The surface this nanobody covers is mostly helical, with neighboring loops and a short stretch of strand, and it mixes aromatic, aliphatic and charged side chains. It belongs to a DUF4157 domain-containing protein from Bacteroidota. All structures and binding effects here are predicted by computation, not measured.

Target sequence: MIIVSRKLIKLLTGNFAIALTVWPFIFIRSKHHSKNHILINHENIHLRQQVELLIVFFYIWYSIEYLVYRMQGKSKLEAYHKISFEKEAYAKESNIHYLKERKLFAFIKYLN

Starting nanobody: EVQLVESGGGVVQPGGSLRLSCAASGFTFSDYNTYWYRQAAGIERELIASIAFTGTTYYVKSVKGRFTISRDNSENTMYLQMNSLRAEDTGLYYCAKRNVNPFFRPPGGSDDFDYWGQGTLVTVSS

Computed backbone of the complex, before any changes:
Amino acid sequence: MIIVSRKLIKLLTGNFAIALTVWPFIFIRSKHHSKNHILINHENIHLRQQVELLIVFFYIWYSIEYLVYRMQGKSKLEAYHKISFEKEAYAKESNIHYLKERKLFAFIKYLN
Amino acid sequence: EVQLVESGGGVVQPGGSLRLSCAASGFTFSDYNTYWYRQAAGIERELIASIAFTGTTYYVKSVKGRFTISRDNSENTMYLQMNSLRAEDTGLYYCAKRNVNPFFRPPGGSDDFDYWGQGTLVTVSS
């Protein structure tokens, strides 16, 4: 479910992100972002990742991966890009049919 | 400052080939997802190809098998090799980069497409 709320995005991310996925919702900062097929598909991939990990375990695992890379000396951007969930989402975001063929726990292929 | 400059457009006969270039400054292509978009007169820009920082490429159905996206990290340049060009390939071609700059962001957040080039015109006519 897509919700347009600049106020909520500002509150949760400090205007850092244009979209945020919190199951079952995708929040976007402005209405024109809902026409960006790549952005919406990227967030839909995150919805699937969240559901298959019962949501809470997704956040725990995401945070652990981020912290591990930061402790290895990776920059914030490098650490973000190395997170398995983000690797899957970025690799598949251009393919709007990906979620029809996605296997459970597909993000595991992107673990180092 | 992030900048993208497209080049390589021109007039070509049907069945011909062109190679588009996108030179970047202010960021490294291999660190980001980058895209080629096309805009024909009177319609919205459409994605035609992308290359992810993971190396994964994607092509829309209308160009798959005819177009090849690549990058040259030594020149910090992305390319689109266009073969077997058709009249419907006529349009203004843009390269784009996703804007990604999280300190630590909530899982599932995404960046804006803030960086576009000015475009290079491709005309396919006999």

Numbering runs sequentially along each chain, without an antibody scheme. Initially, the binder's CDR1 and CDR2 loops gather around target His81, Tyr90 and Glu93, while its long CDR3 reaches toward target Phe16 and Tyr66. We compare each variant with the baseline, the best design so far.

## Variant 1: All three loops

We begin with Asp31→Tyr, Phe53→Tyr, Val100→Pro and Asp114→Asn, together predicted to be very helpful. Tyr31 packs against and hydrogen-bonds to target Glu78, plausibly suiting that acidic neighbor better than aspartate. Tyr53 keeps the old ring's contacts with target His81, Lys87 and Tyr90, adding a hydrogen bond to the His81 backbone. Pro100 loses valine's packing against target Leu77 and Tyr80, and position 114 has no lasting contact either way. The pose also shifts, and we cannot credit any one mutation. All four enter the baseline.

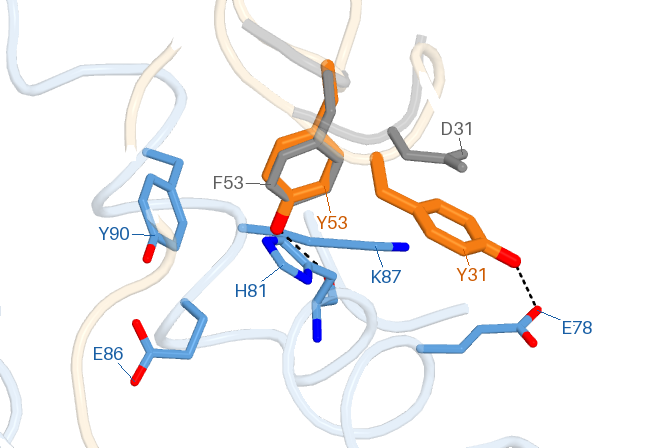
Phe53→Tyr and Asp31→Tyr, old side chains gray and new ones orange, with target Glu78, His81, Lys87 and Tyr90 in blue. Here and below, any dashes link polar atoms that lie close in one sampled model; the text goes by what most predictions agree on, which may be fewer bonds.

## Variant 2: An amide at 53

Tyr53→Asn is predicted to be very harmful. No reliable pose emerges, so we can only infer that the small amide cannot replace a ring spanning target His81, Lys87 and Tyr90.

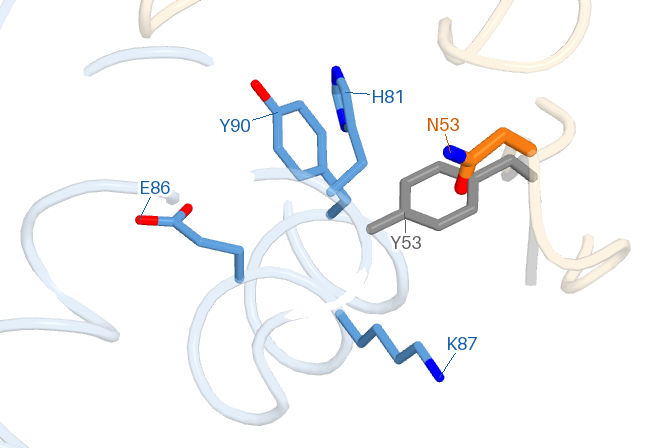
Tyr53→Asn beside target His81, Lys87 and Tyr90.

## Variant 3: Two arginine positions

Ser30→Arg with Arg105→Ile is predicted to be harmless. Position 30 stays out of contact. Ile105 trades a hydrogen bond to the target's Asn15 backbone for packing against Tyr66 and Tyr80, and removes a positive charge near target Arg29. These effects may cancel. Without a gain, the baseline stands.

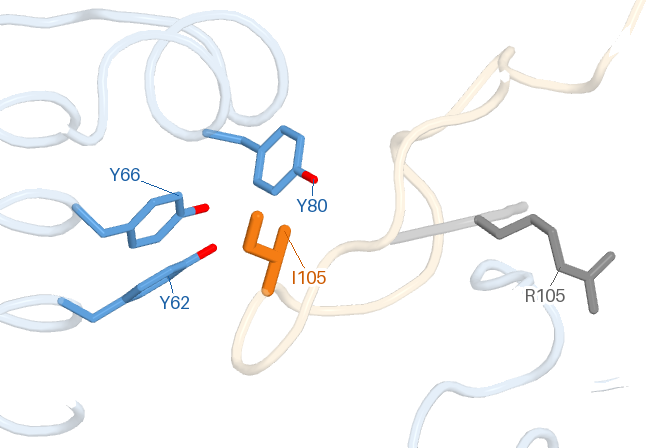
Arg105→Ile near target Tyr66 and Tyr80, with the old binder overlaid on the new pose.

## Variant 4: Serine at 56

The prediction for Thr56→Ser is harmless. Both residues rest against target Ala91, suggesting that threonine's methyl group adds little. Thr56 stays.

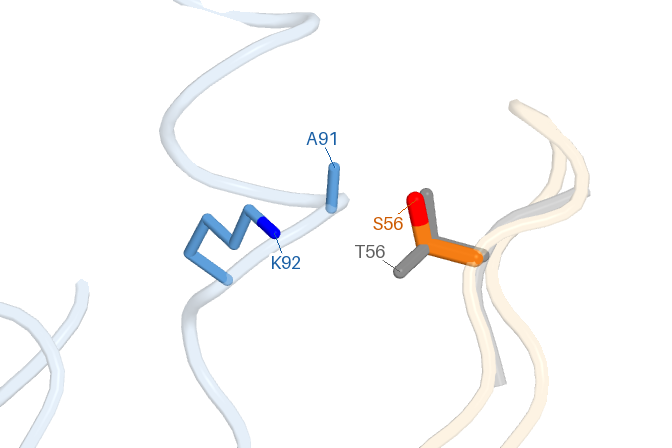
Thr56→Ser beside target Ala91 and Lys92.

## Variant 5: Positions 101 and 113

Together, Asn101→Asp and Phe113→Leu are predicted to be harmless. Where asparagine only grazes the target, Asp101 hydrogen-bonds to its His42, Tyr80 and Tyr90, although repulsion from its Glu43 and Glu86 may offset this. Leu113 keeps target Asn36 but exchanges Ile38 and Leu39 for Ile18 and His33. Neither mutation is kept.

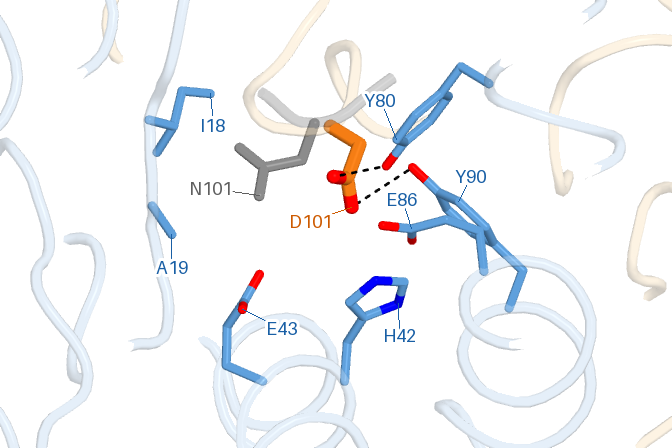
Asn101→Asp among target His42, Glu43, Tyr80, Glu86 and Tyr90.

## Variant 6: Valine at 56

Thr56→Val is predicted to be harmless, leaving the baseline unchanged. Packing against target Ala91 persists, so the hydroxyl also seems dispensable.

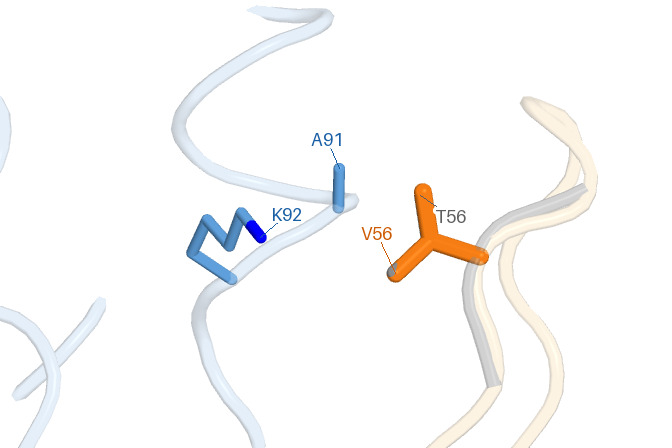
Thr56→Val beside target Ala91 and Lys92.

## Variant 7: Two leucines

Pairing Tyr32→Leu with Arg98→Leu is predicted to be harmful. Leu98 touches target Ile38 but gives up arginine's salt bridge to Glu93 and its packing against Tyr90. Position 32 loses only glancing contacts, which makes Arg98 the likelier loss to matter.

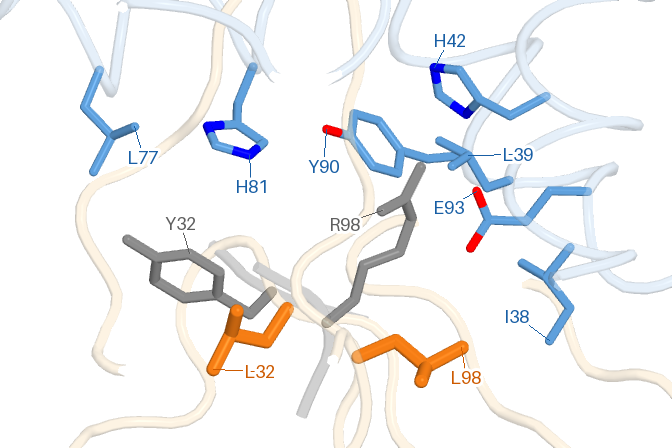
Arg98→Leu and Tyr32→Leu with target Ile38, His81, Tyr90 and Glu93.

## Variant 8: Positions 105 and 109

Arg105→Ile returns with Gly109→Ser, and the pair is predicted to be helpful. Ile105 now lies against target Lys76, while position 109 still makes no stable contact. Relieving repulsion from target Arg29 may contribute, but variant 3 removes the same charge without benefit, so that cannot be the whole explanation. Both mutations join the baseline.

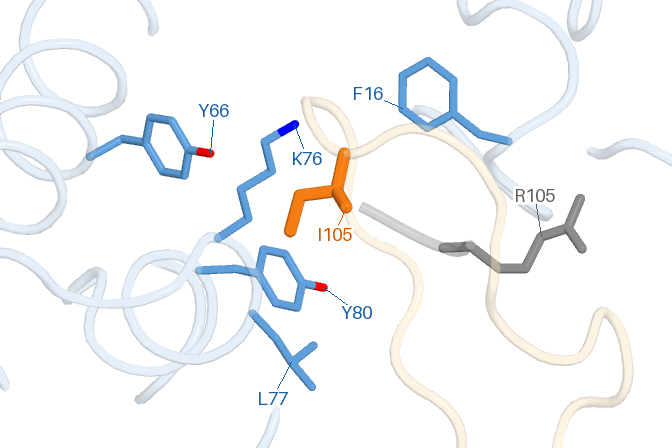
Arg105→Ile near target Lys76 and Leu77, with the old binder overlaid on the new pose.

## Variant 9: Three serines and a tyrosine

Ala52→Ser, Phe104→Ser, Ile105→Ser and Asp111→Tyr are collectively predicted to be harmless. Position 52 keeps its light contacts, but packing against target Tyr62 and Lys76 disappears, as does Asp111's salt bridge to target Arg29. New backbone hydrogen bonds to target Ile18 and Phe16 may compensate. The baseline holds.

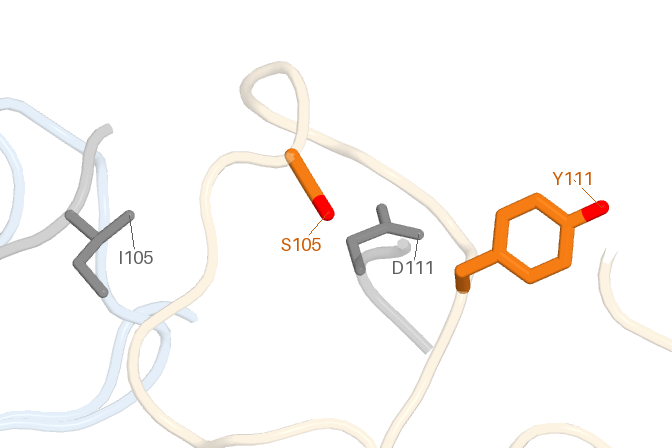
Asp111→Tyr and Ile105→Ser, with the old binder overlaid on the new pose and no target residue nearby.

## Variant 10: CDR2 and CDR3

Next come Thr54→Ser, Phe103→Tyr, Ile105→Pro and Phe113→Leu, a set predicted to be harmful. Tyr103 gains hydrogen bonds to target Glu43 and the Thr21 backbone. However, packing fades at binder positions 54 and 105, and Leu113 leaves target Asn36, Ile38 and Leu39. The lost packing may outweigh the new bonds.

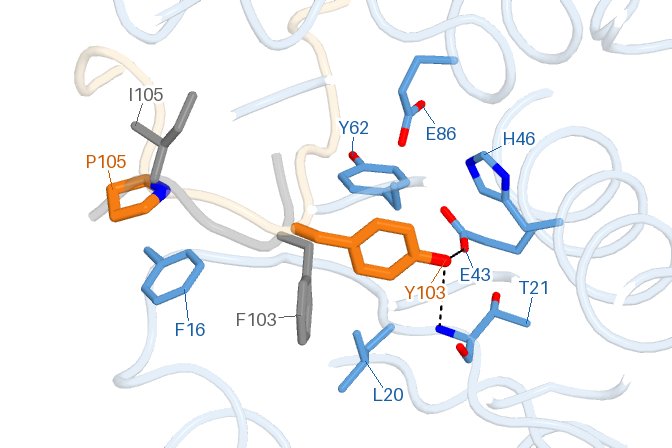
Phe103→Tyr and Ile105→Pro with target Phe16, Leu20, Thr21 and Glu43.

## Variant 11: Larger CDR2 side chains

Tyr53→Trp plus Thr56→Leu is predicted to be very harmful. Tryptophan keeps tyrosine's packing partners but lacks its hydrogen bond to the target's His81 backbone. Leu56 extends to target Lys92, while binder Thr54 loses target Lys87 and Ala91. Extra bulk at either position may unseat the loop.

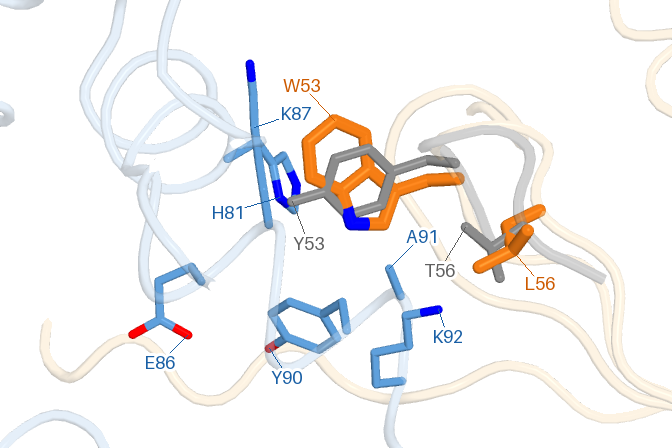
Tyr53→Trp and Thr56→Leu with target His81, Lys87, Ala91 and Lys92.

## Variant 12: CDR1 and CDR3

For Asn33→Asp, Phe103→Tyr, Pro106→Ser and Phe113→Asp, the predicted effect is very harmful. With no dependable pose, we reason from the baseline: Asp33 would face the like charge of target Glu93, and Asp113 would put a charge against target Ile38 and Leu39. Neither suspect is isolated.

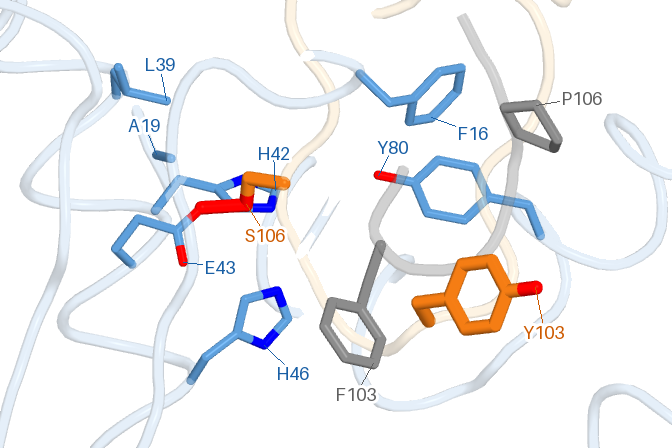
Phe103→Tyr and Pro106→Ser with target Phe16, His42 and Glu43.

## Variant 13: Redistributing aspartates

Combining Thr56→Asp, Tyr58→Asp, Pro106→Met and Asp111→Ile is predicted to be very harmful. Again the pose is uncertain. Possible causes include removing Tyr58's ring from target Ser94 and Asn95, placing charge beside target Ala91, and losing the salt bridge to target Arg29, though variant 9 tolerates that last loss.

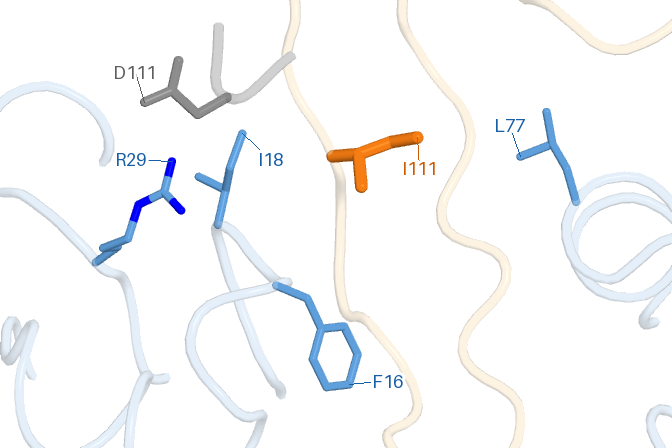
Asp111→Ile near target Ile18 and Arg29, with the variant overlaid on the baseline pose.

## Variant 14: Positions 31 and 53

Tyr31→Gly and Tyr53→Ser are jointly predicted to be very harmful. Both positions lose their contacts, including hydrogen bonds to target Glu78 and His81, and binder Thr54 and Thr56 come away from target Ala91. The small replacements presumably cannot reach the surface the rings cover.

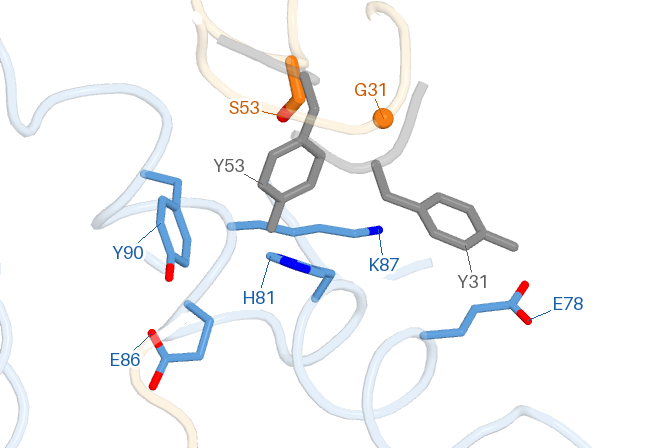
Tyr53→Ser and Tyr31→Gly with target Glu78, His81 and Tyr90.

## Variant 15: Positions 50 and 101

Ser50→Thr with Asn101→Asp is predicted to be harmless and is not kept. Thr50 retains the hydrogen bond to target Ser94 and adds packing. Asp101 loses this baseline's hydrogen bonds to target Ile18, Ala19, Tyr80 and Tyr90, and sits near acidic Glu43. The contacts do not readily explain this tolerance.

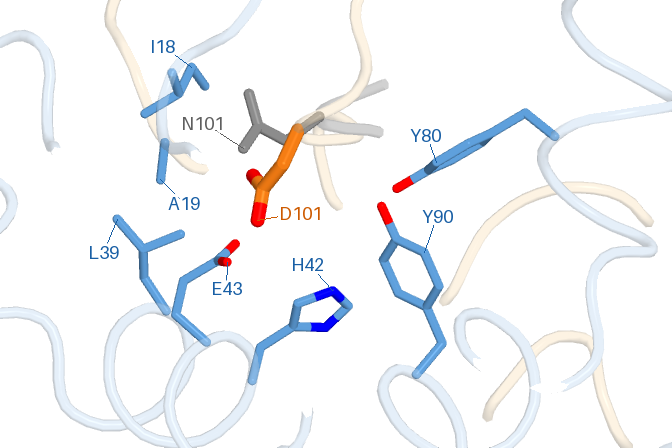
Asn101→Asp near target Ile18, Ala19 and Glu43.

## Variant 16: Two proline positions

Arg98→Pro together with Pro107→Ala is predicted to be harmful. Pro98 forfeits the salt bridge to target Glu93 and packing against Tyr90, while Ala107 loses target Phe16. This echoes variant 7, although moving prolines could also reshape the loop.

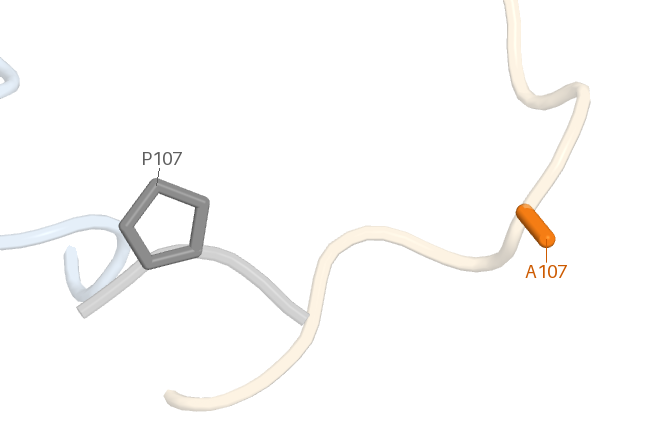
Pro107→Ala, with the old binder overlaid on the new pose and no target residue nearby.

## Variant 17: Alanine at 114

On its own, Asn114→Ala is predicted to be helpful, and it enters the baseline. Neither residue touches the target consistently, but binder Phe104 gains packing against target Tyr66. The benefit may be indirect, through the shape of CDR3.

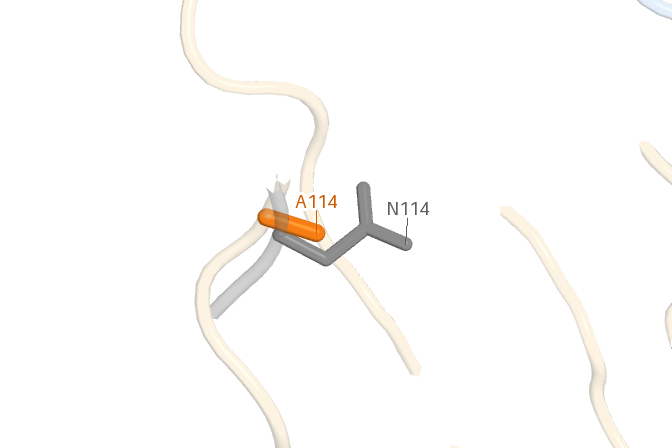
Asn114→Ala, with no target residue close enough to draw.

## Variant 18: Glutamine at 33

Asn33→Gln is predicted to be harmful. Glutamine preserves the contacts with target Tyr90 but loses the hydrogen bond to Glu93, and binder Thr54 loses target Ala91. One extra methylene apparently misplaces the amide, so Asn33 stays.

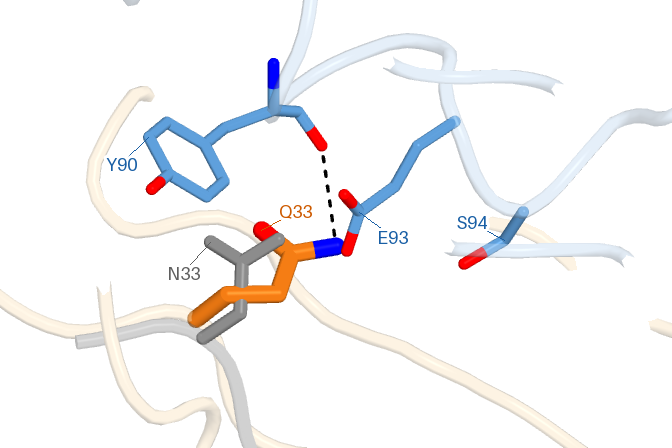
Asn33→Gln beside target Tyr90, Glu93 and Ser94.

## What this target wants

The best design overall is variant 17, predicted to bind far better than the start. It carries Asp31→Tyr, Phe53→Tyr, Val100→Pro, Arg105→Ile, Gly109→Ser and, by way of asparagine, Asp114→Ala.

Final sequence: EVQLVESGGGVVQPGGSLRLSCAASGFTFSYYNTYWYRQAAGIERELIASIAYTGTTYYVKSVKGRFTISRDNSENTMYLQMNSLRAEDTGLYYCAKRNPNPFFIPPGSSDDFAYWGQGTLVTVSS

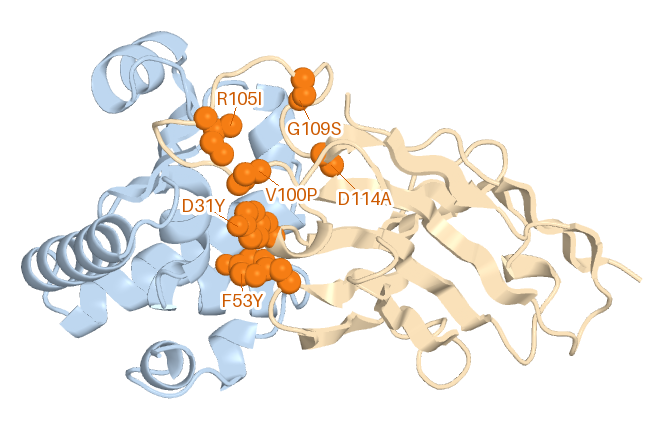
The final complex, target pale blue and binder pale orange, with side chains changed from the start as orange spheres.

The predictions favor a binder anchored around target His81, Tyr90 and Glu93. That means tyrosine at binder position 53 for packing and hydrogen bonding, and asparagine at 33 for a precisely placed amide. Combined mutations also suggest arginine at 98 opposite target Glu93, tyrosines at 31 and 58, and a hydrophobic residue at 113, though they isolate none of these.

There is more freedom at 56, where serine, threonine and valine all serve, and in the middle of CDR3, where an uncharged 105 appears suitable. Away from direct contact, alanine is favored over asparagine at 114. The predictions argue against shrinking 53, lengthening 33, enlarging 53 and 56 together or removing Arg98, and, more tentatively, against placing aspartates beside target Glu93 or its hydrophobic Ile38 and Leu39.